Biochemist: How does a small helical binder grip a surface built largely of strands and loops, where hydrophobic side chains lie among glycines that offer only backbone? The target is a glycoside hydrolase family 97 C-terminal domain-containing protein from Phocaeicola.

Target sequence: MLKYLAEVPTSWDQTIPLAACVGEYAVLAKQKGNTWYIGGLNAWGERTIQVDCSFLPQDKKYTIEIFQDKKRSNKNANLYEHKIMDMDNKNIIEMFMASGGGFVMVIREK

Starting binder, 68 residues: MKEEVIKQIEEAAKELGLEKEVEEFIKFLERQGLLEPFLKRFLSYSKEEKKTALYFKIKIFFVGFYNN

Backbone model:
């Protein structure tokens, strides 16, 4: 299987902590050029957080690609949701994280 | 139980060709106090789902948290 992490930079222009609670969850944004990568990780218990996109430059348009956990049952189901939409720096995006789960967002300037 | 789950994770990592990446991820989770919840969630996946779940978590780690 090919390594699919080749598109992820090995160095970053900026790191922006968006939210953190030690031992509970963390959300970090990293920037490389015109692309922003946001990762979220959650510990125990389900939670929903608000990701405020005001860290993005204003007066620009972006696309956001989101991969987030789905809530699990004892039956097989899709492991995550994947969606793409347009956005700008005024958006606040609600992100569900399962217990032991997380999400990733990739934001690209149009 | 922890060791057994980590062994399953290592097997999935080998099949994905991501052994080093997964090693770094596990160390990170342990340092952040996130390892136990991740292990519990990983156990809840079927054998087929485990590789996809691991890949997803590695993507989160390297995109959002990994520093070089």

Structural biologist: It has to satisfy both nonpolar and polar groups. Every structure and binding effect discussed here is computed, not measured. Each design makes a replacement in the template, the best binder so far.

Biochemist: What does Glu15→Phe do?

Structural biologist: Predicted binding is unchanged. Neither side chain, in the binder's first helix, makes steady contact with the target, so the ring has no partner there.

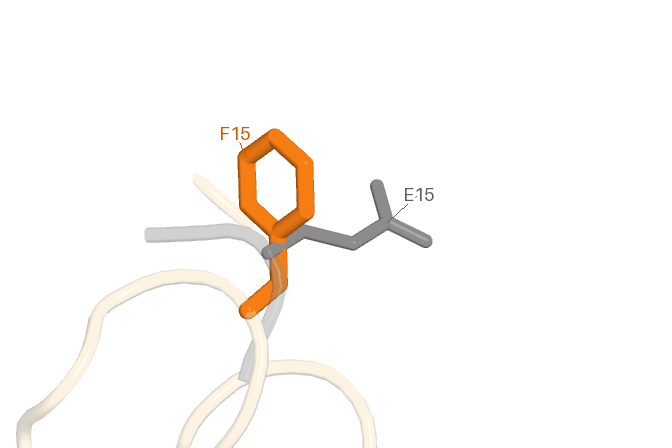
Glu15→Phe, with no target residue near enough to draw; close-ups show the old side chain in gray, the new in orange and target residues in blue. In every panel, a dashed line is a polar contact in that particular model; the text goes by what most predictions agree on, which may be fewer bonds.

Biochemist: And Pro37→Phe?

Structural biologist: It underperforms in silico. Proline, in helix 3, rests against the target's Ala43 and Trp44. With phenylalanine, the binder has no reliably predicted placement, so I cannot describe new contacts.

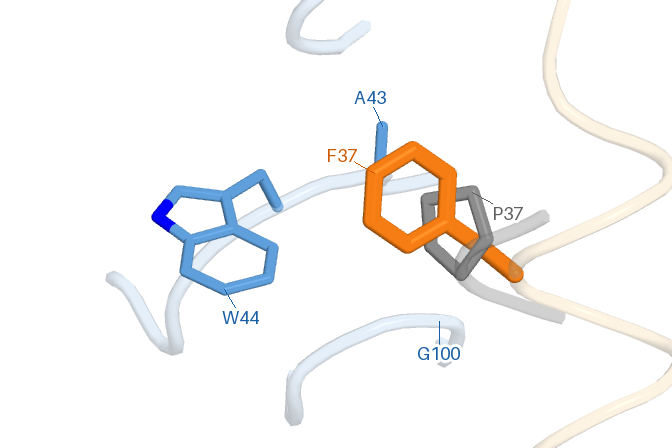
Pro37→Phe beside target Ala43, Trp44 and Gly100.

Biochemist: How does Glu21→Tyr fare?

Structural biologist: It ties with the template. This helix 2 position has no lasting target contact before or after. Elsewhere, binder Thr52 picks up target Tyr80, without apparent benefit.

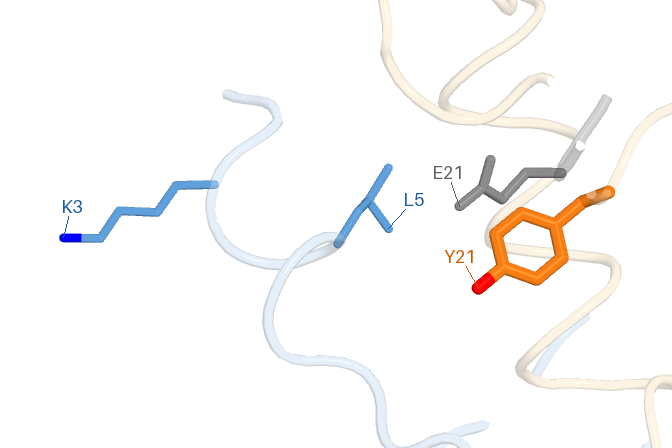
Glu21→Tyr near target Lys3 and Leu5.

Biochemist: What about Phe62→Met?

Structural biologist: Predicted binding stays level. Phenylalanine, in helix 4, only grazes the target's Trp12, and methionine grazes Trp12 and Lys30. Such marginal contact seems not to require a ring.

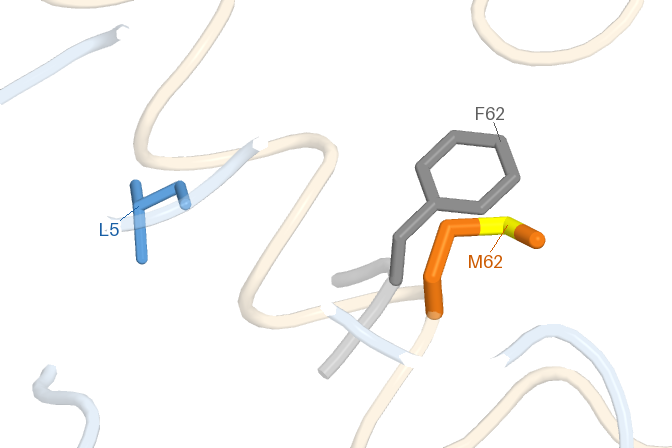
Phe62→Met with target Leu5.

Biochemist: Does Ser46→Gly matter?

Structural biologist: The design performs about the same in silico. Neither residue in this binder loop holds on to the target. Binder Leu18 and Ile58 now reach target Leu5, and binder Lys59 reaches target Tyr4, but the template stays.

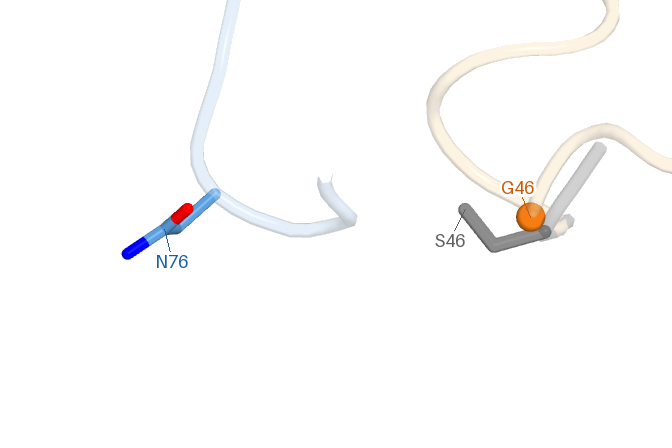
Ser46→Gly near target Asn76.

Biochemist: What happens with Pro37→Leu?

Structural biologist: Predicted binding is reduced. As with phenylalanine, a well-defined fit against the target's Ala43 and Trp44 gives way to an uncertain placement. Both replacements are larger and lack proline's backbone constraint, so compactness or local helix shape may matter.

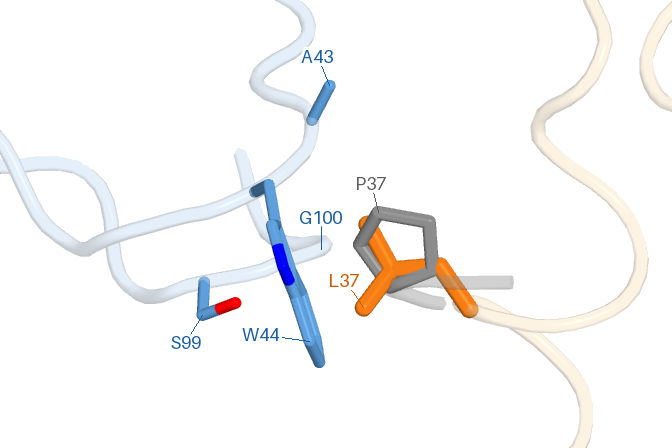
Pro37→Leu beside target Ala43, Trp44, Ser99 and Gly100.

Biochemist: And Phe56→Tyr?

Structural biologist: Predicted binding is essentially unchanged. Phenylalanine, in helix 4, lies against target Phe67, Tyr80 and Phe103. Tyrosine trades Phe103 for Met1 and Gln68, and hydrogen-bonds to the target backbone at Phe67, Asp69 and Gly102. Those bonds may merely repay the cost of stripping water from its hydroxyl.

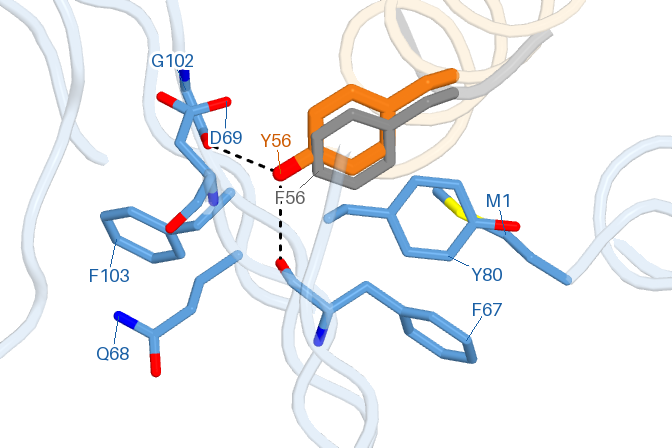
Phe56→Tyr among target Met1, Phe67, Gln68, Asp69, Tyr80, Gly102 and Phe103.

Biochemist: What does Ile60→Val give?

Structural biologist: A draw in silico. Isoleucine, also in helix 4, covers the target's Gly39, Leu41, Gly102, Phe103 and Val104. The shorter valine retains only Leu41 and Val104, which apparently suffices.

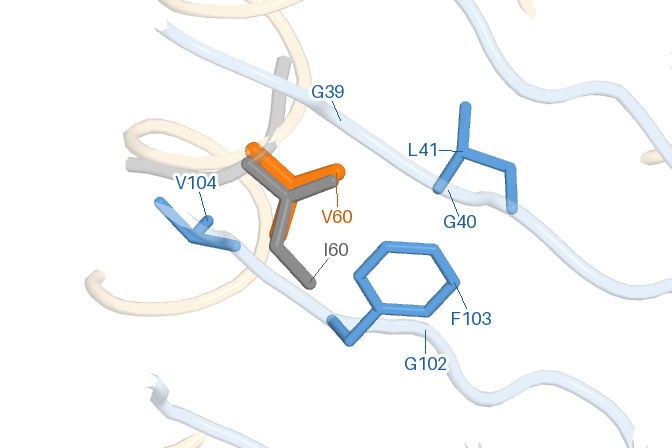
Ile60→Val against target Gly39, Gly40, Leu41, Gly102, Phe103 and Val104.

Biochemist: How about Tyr55→Trp?

Structural biologist: Predicted binding holds steady. Tyrosine, in helix 4, has no stable target partner, whereas tryptophan reaches target Met1 and Leu5, and binder Lys59 meets target Tyr4. The contacts alone don't explain why this brings no gain.

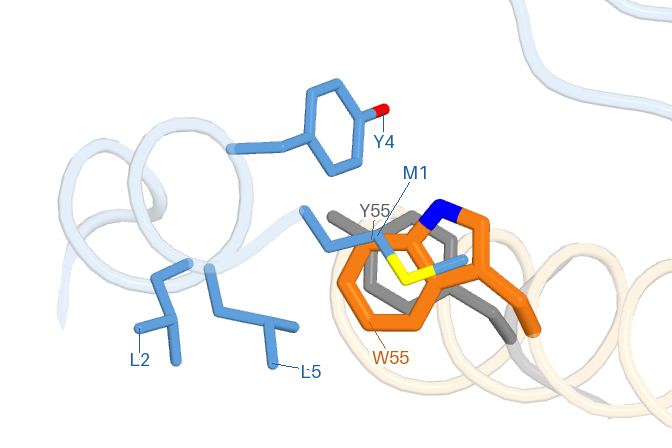
Tyr55→Trp near target Met1, Leu2, Tyr4 and Leu5.

Biochemist: And Leu18→Phe?

Structural biologist: It matches the template in silico. Neither side chain engages the target steadily from this spot in helix 2. The starting binder remains the template.

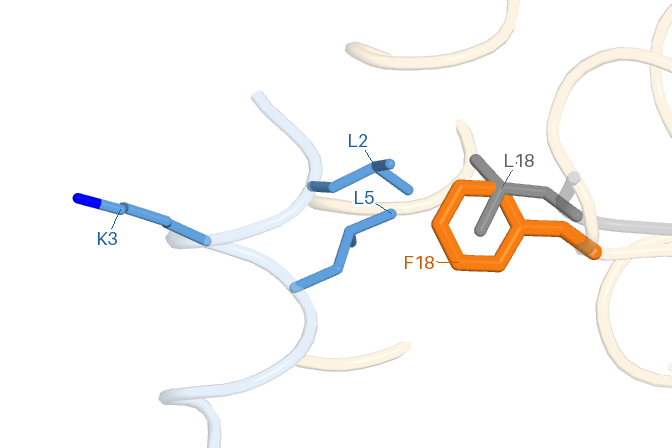
Leu18→Phe near target Leu2, Lys3 and Leu5.

Biochemist: What comes of Leu34→Met?

Structural biologist: Predicted binding is improved. Leucine, in helix 3, touches just the target's Ala43, while methionine extends to Tyr25 and Leu41 as well. Its longer, flexible chain probably fits this hydrophobic patch better. Although binder Arg41 loses its salt bridge to target Asp69, this design becomes the template.

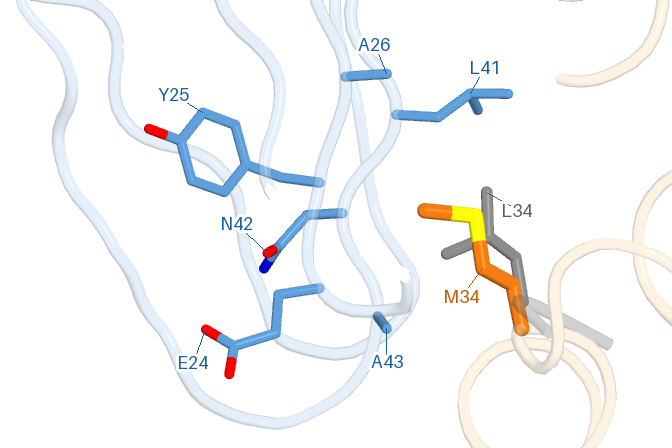
Leu34→Met among target Glu24, Tyr25, Ala26, Leu41, Asn42 and Ala43.

Biochemist: What about Phe65→Trp?

Structural biologist: The design underperforms in silico. Phenylalanine, in helix 4, sits on the target's strands at Ala26, Leu28, Gly39, Gly40 and Leu41. Tryptophan keeps no steady contact, suggesting that its larger ring cannot settle there. A new hydrogen bond from binder Lys57 to the backbone of target Gly101 does not compensate.

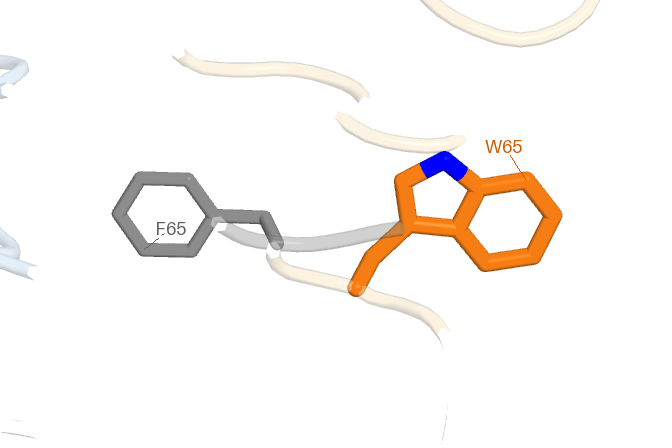
Phe65→Trp, with the old binder overlaid on the new pose and no target residue near enough to draw.

Biochemist: And Ile60→Met?

Structural biologist: Predicted binding is reduced. Methionine keeps target Leu41, Gly102, Phe103 and Val104 but loses Gly39, and binder Lys57 again bonds to the target's Gly101 backbone. Valine gave up more contact without penalty, so coverage is a poor explanation. The position may prefer the compact, beta-branched shape that isoleucine and valine share.

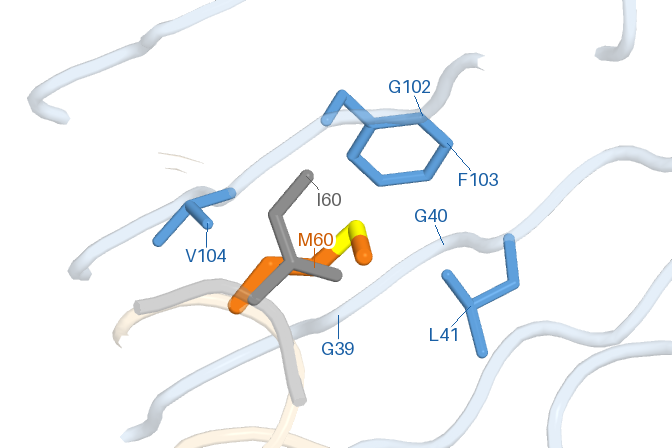
Ile60→Met against target Gly39, Gly40, Leu41, Gly102, Phe103 and Val104.

Biochemist: How does Lys57→Met do?

Structural biologist: It outperforms the template in silico and takes its place, keeping Met34. Both residues lie against target Gly101 from helix 4, but methionine can cover it without bringing a charge to the interface, a plausible advantage. Elsewhere, binder Arg41 regains its salt bridge to target Asp69, binder Tyr55 bonds to the target's Lys3 backbone, and binder Ile58 meets target Leu5. Binder Met34 lets go of target Tyr25.

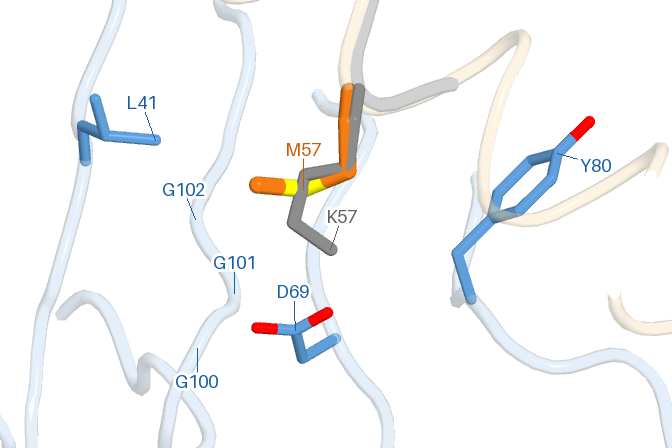
Lys57→Met with target Leu41, Asp69, Tyr80, Gly100, Gly101 and Gly102.

Biochemist: What does Ala53→His do?

Structural biologist: Predicted binding is greatly improved. Alanine, in helix 4, scarcely reaches the target's Leu79. Histidine hydrogen-bonds to target Tyr80 and the backbone of Gly100; its ring can both donate and accept, which likely suits these partners. Nearby, binder Arg41 bonds to the target's Ser99 backbone and binder Met57 spreads onto target Gly100, while binder Tyr55 loses its bond to target Lys3. His53 joins both methionines in the template.

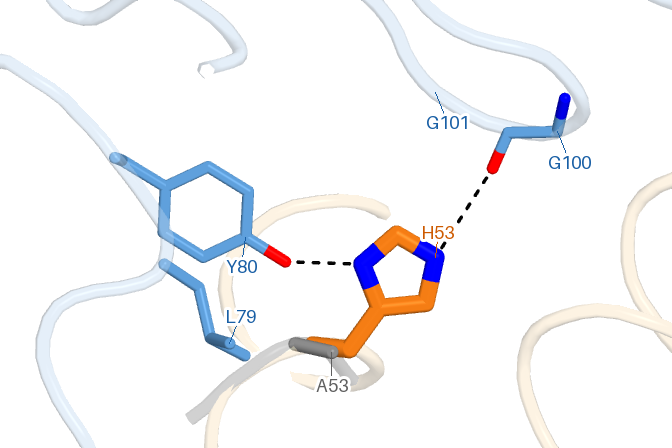
Ala53→His beside target Leu79, Tyr80, Gly100 and Gly101.

Biochemist: And His53→Val?

Structural biologist: It underperforms by a wide margin in silico. Valine forms neither of histidine's hydrogen bonds and, like alanine, only brushes target Leu79. Binder Arg41 and Tyr55 lose bonds to the target backbone at Ser99 and Leu5, respectively, and binder Met57 leaves target Gly100. This suggests that the position needs polar reach, which a small hydrophobic residue cannot supply.

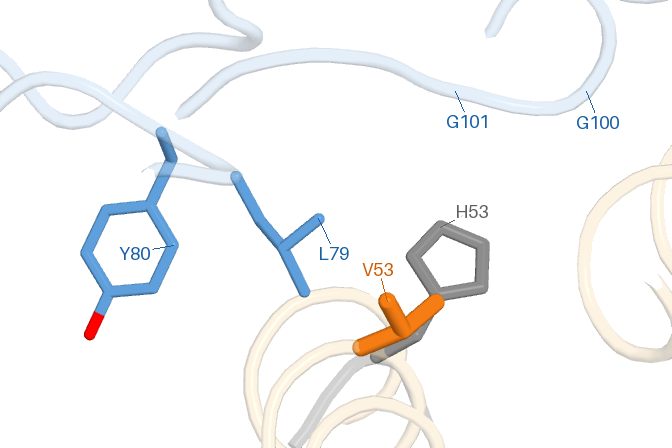
His53→Val beside target Leu79, Tyr80, Gly100 and Gly101.

Biochemist: Which design is best overall?

Structural biologist: The one carrying Leu34→Met + Lys57→Met + Ala53→His. It far outperforms the starting binder in silico, and its interface is predicted with confidence.

Final sequence: MKEEVIKQIEEAAKELGLEKEVEEFIKFLERQGMLEPFLKRFLSYSKEEKKTHLYFMIKIFFVGFYNN

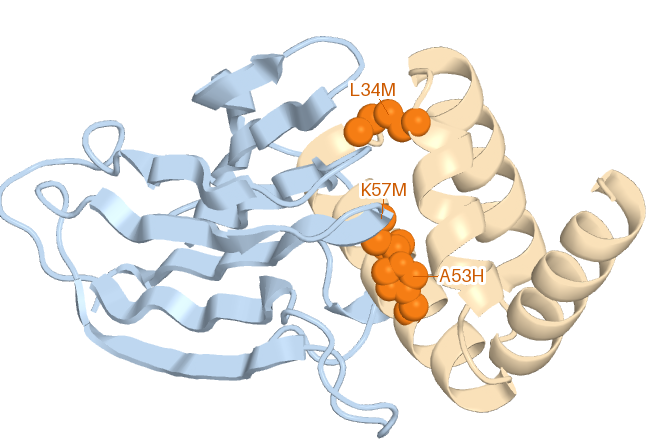
The final complex, with the target pale blue, the binder pale orange and side chains that differ from the start as orange spheres.

Biochemist: So what does this target want from a binder?

Structural biologist: The predictions favor a close-fitting hydrophobic face with well-placed polar groups. On binder helix 4, that means histidine at 53 bonding to target Tyr80 and Gly100, phenylalanine or tyrosine at 56 against target Phe67 and Tyr80, and methionine at 57 over the glycine stretch. Position 60 suits isoleucine or valine on target Leu41 and Val104, and position 65 suits phenylalanine across the strands. On helix 3, they favor methionine at 34 reaching target Leu41 and proline at 37 against target Ala43 and Trp44. Binder Arg41 pairs with target Asp69, though it is never varied.

The predictions argue against phenylalanine or leucine at binder position 37, alanine or valine at 53, methionine at 60 and tryptophan at 65. Aromatic replacements at positions with no steady target contact bring no predicted gain.